The target is an HMA domain-containing protein from Myroides: MATVYQIKGMGCSGCVDSIQGELNKHPHIEATVSLDTRTLEVKTPNVPKEELQQILAKAGKYELL

The starting design is an 83-residue minibinder: SNVVLLVARRMIERLGITDPYVIEELETAGPHANAFLHRGKLSPEQIAKDFAIMLRHFRIPISDADAKRLFLRLFREARRELN

Here is the predicted structure of the unmutated complex.
Amino acid sequence: MATVYQIKGMGCSGCVDSIQGELNKHPHIEATVSLDTRTLEVKTPNVPKEELQQILAKAGKYELL
Amino acid sequence: SNVVLLVARRMIERLGITDPYVIEELETAGPHANAFLHRGKLSPEQIAKDFAIMLRHFRIPISDADAKRLFLRLFREARRELN
């Protein structure tokens, strides 16, 4: 039961690395960033979207849609 | 001095891209990629590849090879203009 978000603003491989690096600081959240699909796939259930948005904001100007 | 943003805008013009969502994504990608370029973390060639992937994702009718060549040509032109 993975939740998949589209990521606005992610257009380069450096962006992917920055977002994944920030997510790695939160080991309770299992999530994968994909440049090809421009998505964040969150396998951990019941993670609030606002929490994910705050994490991404530390990596750069990214928005979950 | 945002060379990659200038290139992104010129690709939009040359490829006839009119979808506002695609335009905004390309123009947002420009400054992000430009920052990594200036830090020495991405080469112009890797950024060209990233833009080709993005254009394919949005189904713009250009091959990866042609997109990379166009990006690199425009990048060289933009750098000369900013000097």

All structures and binding outcomes here are computed predictions, not measurements.

What happens with phenylalanine in place of the binder's Leu42 and leucine in place of its Gln46? Leu42, in a loop, rests against target Cys12, while Gln46, in helix 3, grazes target Ser13.

Result: Predicted binding is reduced. The variant has no reliable pose, and neither change can be blamed alone. The starting design remains the template, the best design so far, from which the next variant is made.

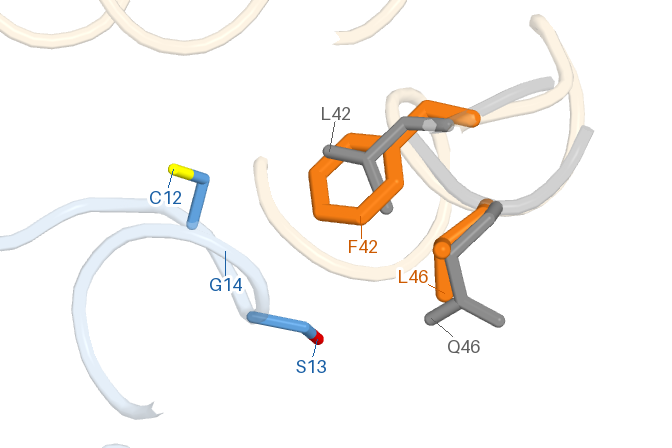
Phenylalanine and leucine replace binder Leu42 and Gln46 near target Cys12, Ser13 and Gly14, with old side chains gray, new ones orange and target residues blue. Dashes in these pictures mark polar contacts in a single prediction; the description keeps to bonds found in a majority of the models.

What about asparagine in place of His32, with glutamate in place of Gln46? His32, in binder helix 2, hydrogen-bonds to the target's Gly9 backbone and touches its Cys15, Lys61 and Tyr62. Gln46 just reaches target Ser13.

Result: This variant ranks worse and is set aside. Its placement on the target is uncertain, so contacts offer no explanation.

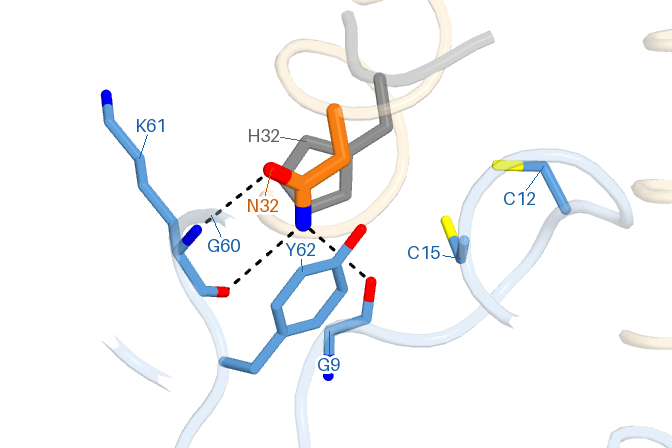
Asparagine replaces binder His32 near target Gly9, Cys15, Lys61 and Tyr62.

How does the binder fare with only aspartate in place of His32, which meets target Gly9, Cys15, Lys61 and Tyr62?

Result: Predicted affinity is higher, and this becomes the template. Asp32 keeps only the Cys15 contact, and binder Glu24 stops packing against target Lys8. However, binder Gln46 gains a hydrogen bond to target Ser13, and binder Asp50 reaches target Leu35. Removing the ring may let helix 3 settle more favorably.

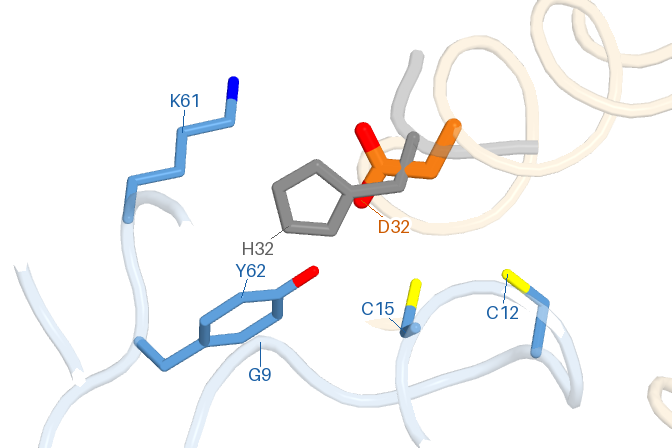
Aspartate replaces binder His32 near target Gly9, Cys15, Lys61 and Tyr62.

What does glutamine in place of Glu25 do? This helix 2 residue lies against the target's Lys8, hydrogen-bonds to its Gly9 backbone and forms a salt bridge with its Arg38.

Result: The modelled interface deteriorates sharply, leaving no dependable pose, and Glu25 stays. Glutamine is similar in size but neutral, which suggests that negative charge matters beside this basic patch.

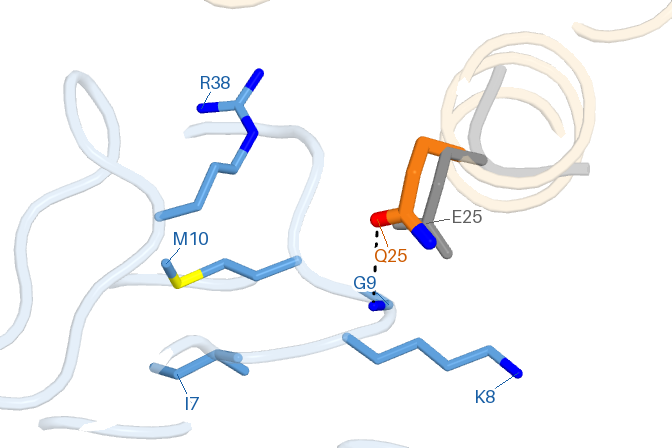
Glutamine replaces binder Glu25 near target Lys8, Gly9 and Arg38.

What follows from leucine in place of Phe36 and aspartate in place of Phe58? Phe36, in helix 2, covers target Cys12 and Gly14, and Phe58, in helix 3, leans on target Arg38.

Result: Predicted affinity is much lower, and both changes are dropped. No clear binding mode emerges. Losing a flat aromatic surface could be costly at either position.

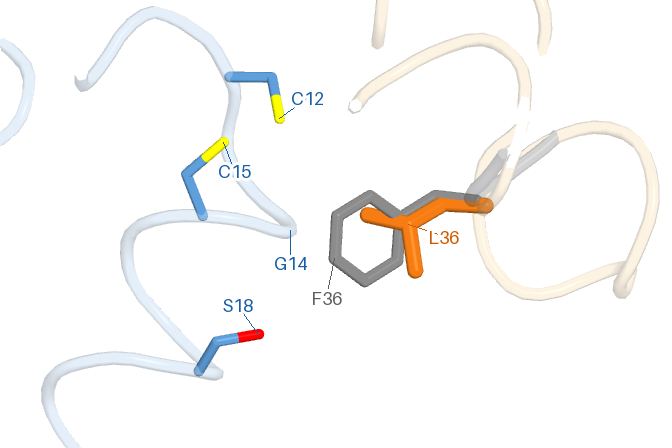
Leucine replaces binder Phe36 near target Cys12, Gly14 and Cys15, with the variant overlaid on the template's pose.

How about glutamate in place of Ala33, with lysine in place of Asp50? Ala33, in helix 2, brushes target Cys12. Asp50, in helix 3, touches target Cys12, Ser13 and Leu35, hydrogen-bonding to the serine's backbone and side chain.

Result: The pair ranks far worse and is discarded. The pose is unresolved, but lysine's side chain cannot accept hydrogen bonds as aspartate's does, a plausible cause. The bulkier glutamate may also contribute.

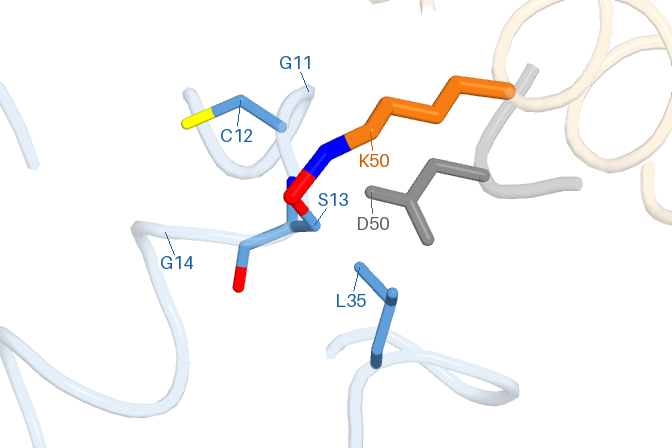
Lysine replaces binder Asp50 near target Cys12, Ser13 and Leu35.

What if the binder has valine in place of Ala29 and leucine in place of Phe58? Ala29, in helix 2, sits against target Gly11, and Phe58 against target Arg38.

Result: Predicted binding is greatly reduced, with no trustworthy pose, so the template stands. Branched valine may crowd the close approach to the glycine, though the loss of the Phe58 ring could also be responsible.

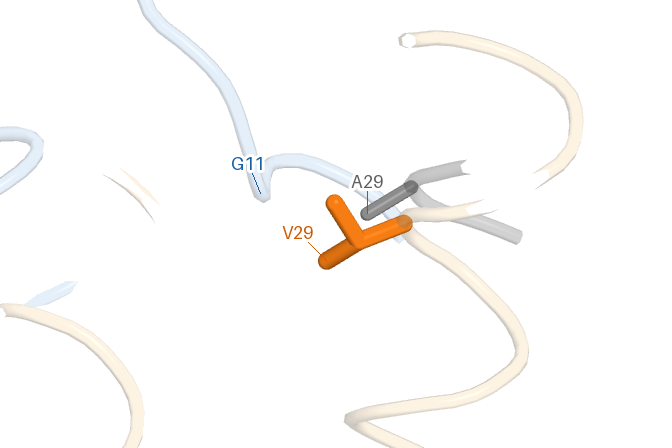
Valine replaces binder Ala29 near target Gly11.

What is the effect of glutamine in place of His57, a helix 3 residue resting on target Arg38?

Result: Predicted affinity is far lower, and the change is not kept. The variant cannot be placed reliably. A flat ring may lie against arginine better than a flexible amide side chain does.

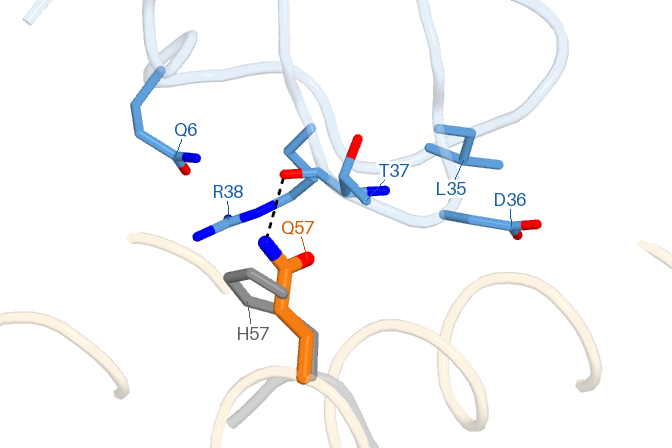
Glutamine replaces binder His57 near target Asp36, Thr37 and Arg38.

What comes of tyrosine in place of Leu42? In the current template, this loop residue only skims target Ser13 and Gly14.

Result: The variant ranks worse, so leucine stays. Its contacts are uncertain, but both this and the earlier phenylalanine variant are consistent with a large ring fitting poorly here.

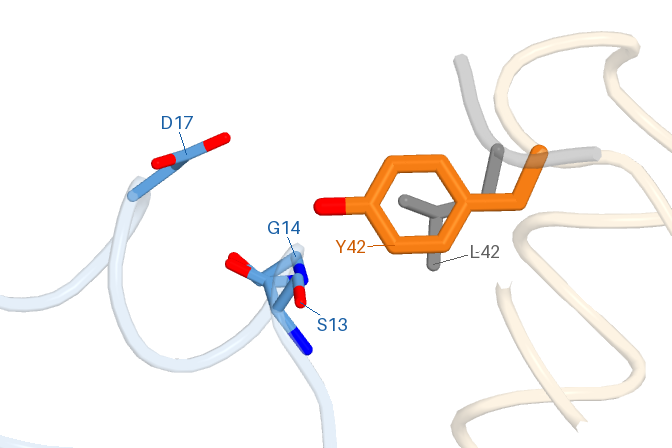
Tyrosine replaces binder Leu42 near target Ser13, Gly14 and Asp17.

What happens with aspartate in place of Glu25, which engages the target's Lys8, Arg38 and Gly9 backbone?

Result: Predicted binding is strongly reduced, no pose is convincing, and glutamate is retained. Aspartate has the same charge but is one carbon shorter, so reach probably matters too.

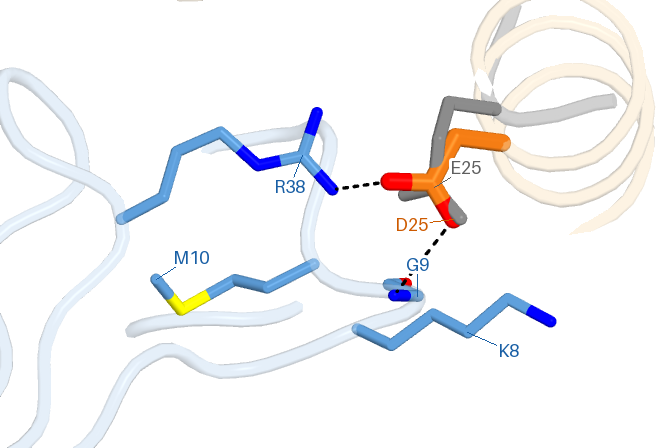
Aspartate replaces binder Glu25 near target Lys8, Gly9 and Arg38.

How does the binder respond to phenylalanine in place of His57, the neighbor of target Arg38?

Result: The modelled interface improves, giving a new template. Phe57 keeps the Arg38 contact and adds target Thr37. Taken with the glutamine variant, this suggests that the site favors aromatic packing over polar groups.

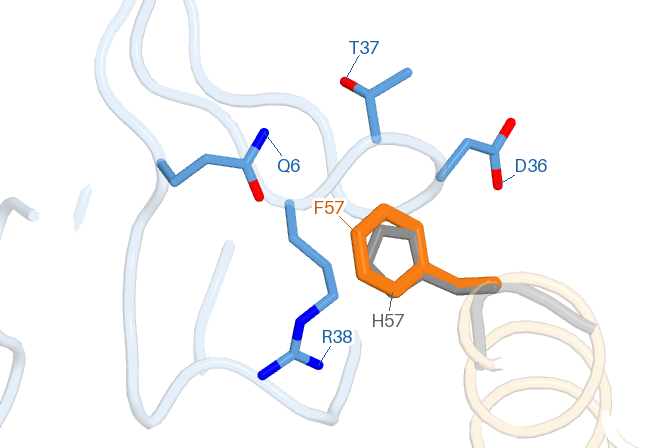
Phenylalanine replaces binder His57 near target Thr37 and Arg38.

What about glycine in place of Tyr21 and arginine in place of Phe58? Tyr21, in helix 2, lies along target Lys8, and Phe58 touches target Arg38.

Result: This variant ranks far worse and is dropped, its pose undetermined. Glycine removes packing surface and can loosen a helix, while the new arginine could repel Arg38. Either might account for the loss.

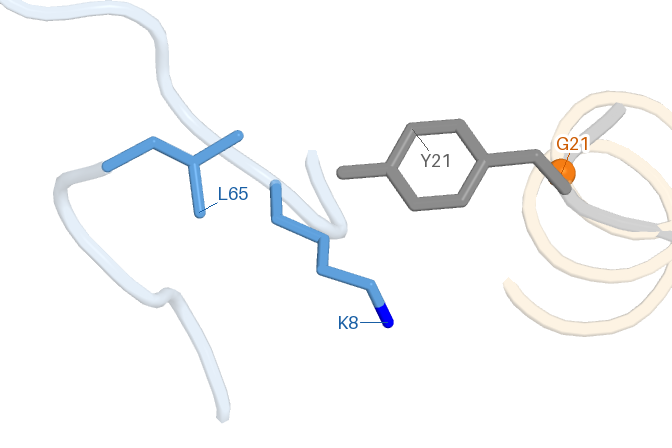
Glycine replaces binder Tyr21 near target Lys8 and Leu65, with the variant overlaid on the template's pose.

With Phe57 in the template, what does aspartate in place of Glu25 do? Here the glutamate forms salt bridges with target Lys8 and Arg38 and hydrogen-bonds to the backbone of target Gly9.

Result: Predicted affinity is again much lower, and Glu25 remains. There is no firm pose to inspect, but the repeat supports a need for the longer side chain.

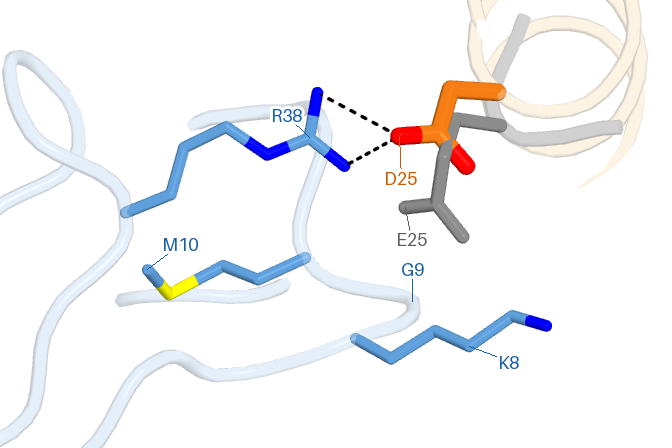
Aspartate replaces binder Glu25 near target Lys8, Gly9, Met10 and Arg38.

What follows from aspartate in place of Glu24 and glycine in place of Met54? Glu24, in helix 2, forms a salt bridge with target Lys8, and Met54, in helix 3, contacts target Gly11.

Result: Predicted binding is improved, and both changes enter the template. Asp24 preserves the salt bridge, while Gly54 only grazes target Arg38, which loses its bridge to binder Glu25 and its packing with binder Phe58. These contacts do not explain the gain, and neither change can be credited alone.

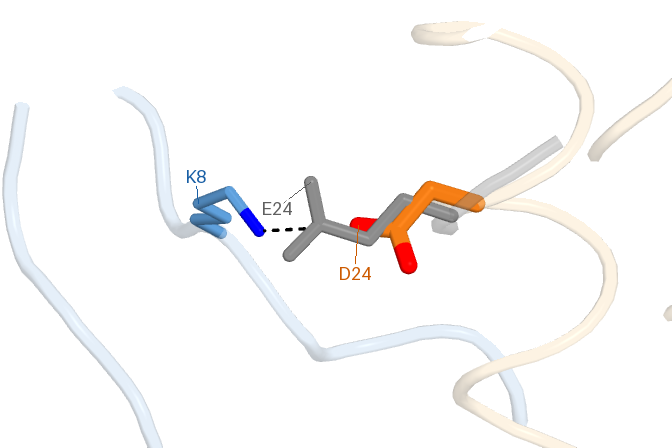
Aspartate replaces binder Glu24 near target Lys8.

What if the binder carries isoleucine in place of Asp32, which touches target Cys15?

Result: Predicted binding is essentially unchanged, and the template keeps Asp32. Ile32 contacts target Cys12 as well as Cys15, and binder Phe58 returns to target Arg38. Since a nonpolar residue does about as well, negative charge seems unnecessary here.

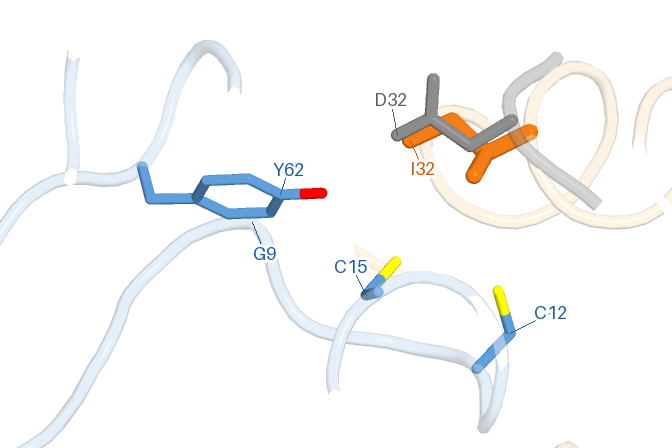
Isoleucine replaces binder Asp32 near target Cys12 and Cys15.

What is the effect of glutamate in place of Pro31, a helix 2 residue with no lasting target contact?

Result: The variant ranks better and becomes the template. Glu31 makes no consistent contact either, but binder Phe36 now reaches target Cys15, and binder Phe58 regains target Arg38. Proline disrupts helical hydrogen bonding, so replacing it may help helix 2 present its side chains.

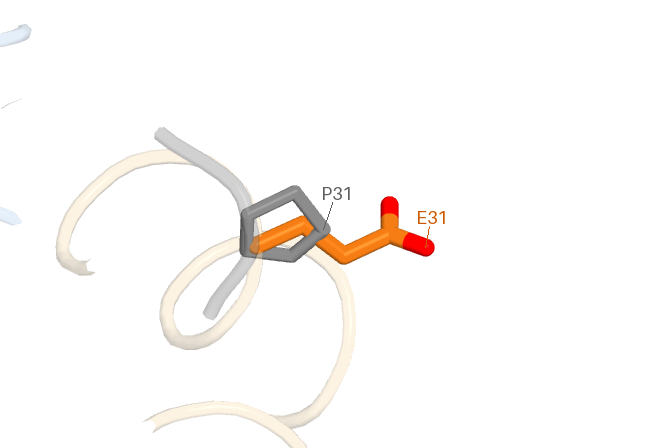
Glutamate replaces binder Pro31, with no target residue near enough to show.

How does the binder fare with asparagine in place of Asp32 and threonine in place of Asp50? Asp32 meets target Cys15, while Asp50 hydrogen-bonds to target Ser13 and touches target Cys12 and Leu35.

Result: The modelled interface deteriorates severely, with no credible pose, and neither change is kept. Threonine may fail to reproduce the bonds to Ser13. Yet both variants carrying Asn32 rank worse, so it may share the blame.

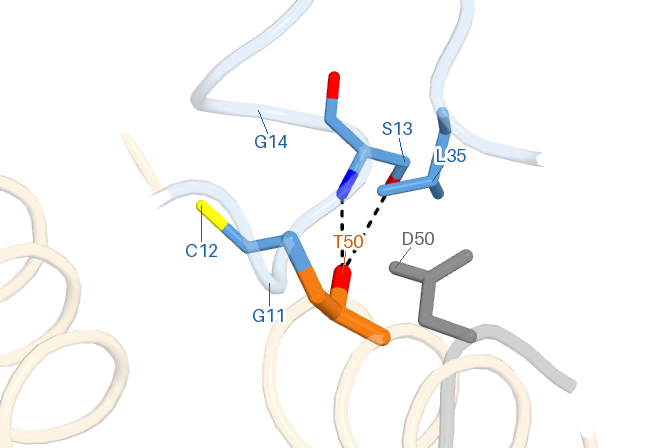
Threonine replaces binder Asp50 near target Cys12, Ser13 and Leu35.

What comes of serine in place of Ala33 and phenylalanine in place of Leu55? Ala33 lightly touches target Cys12, and Leu55, in helix 3, has no regular target contact.

Result: Predicted affinity is higher, and both changes are kept. Ser33 still only brushes Cys12, and Phe55 makes no stable contact. Packing is lost between binder Glu25 and target Lys8, and between binder Phe58 and target Arg38. The contacts leave the gain unexplained, though an adjustment within the binder's fold is possible.

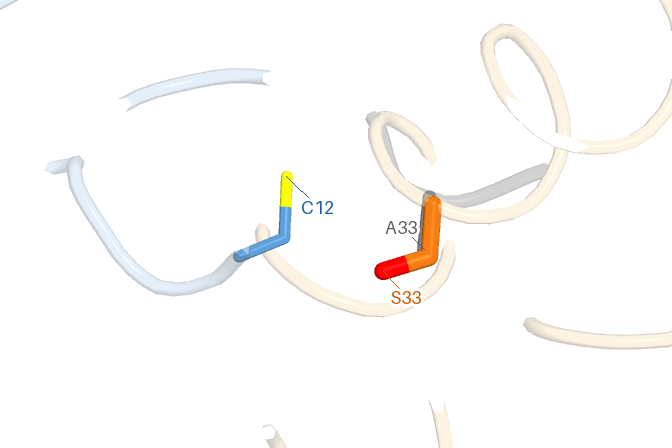
Serine replaces binder Ala33 near target Cys12.

This last variant is the best overall, ranking far better than the start, with a confidently predicted interface. It carries Asp24, Glu31, Asp32, Ser33, Gly54, Phe55 and Phe57: SNVVLLVARRMIERLGITDPYVIDELETAGEDSNAFLHRGKLSPEQIAKDFAIGFRFFRIPISDADAKRLFLRLFREARRELN

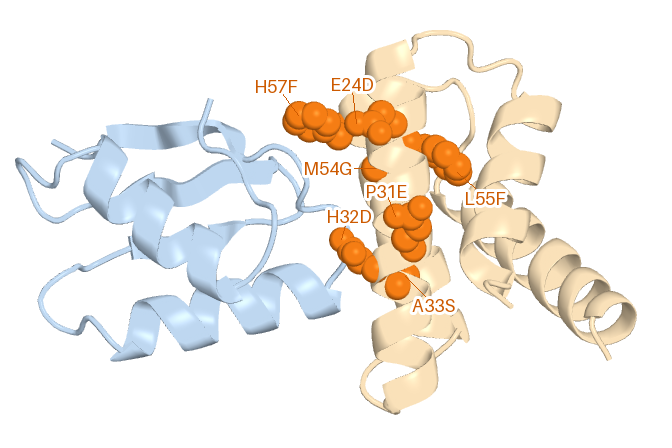
The final complex has the target in pale blue and the binder in pale orange, with side chains that differ from the start as orange spheres.

What does this target want from a binder? The predictions favor two helices that engage its stretch from Lys8 to Cys15 and its neighboring stretch from Leu35 to Arg38. The clearest preferences are glutamate at binder position 25, with the charge and length to reach target Lys8 and the Gly9 backbone, and a ring at 57, preferably phenylalanine, against target Thr37 and Arg38.

Paired changes give less certain support to the binder's Asp50 as a hydrogen-bond acceptor for target Ser13, its aromatic Phe36 over the target cysteines, its small Ala29 against target Gly11, and its Tyr21 and acidic Asp24 beside target Lys8. Binder Leu42 and Gln46 flank target Ser13, and binder Ile53 adds packing against target Leu35 and Asp36. Position 32 does better with aspartate or isoleucine than with histidine, and position 31 with glutamate than with proline.

The predictions argue against shortening or neutralizing binder Glu25, against glutamine at 57 and against tyrosine at 42. More tentatively, they disfavor replacing the binder's Asp50, enlarging its Ala29 or removing its rings at 21, 36 and 58, although Phe58 has no steady target contact in the final model.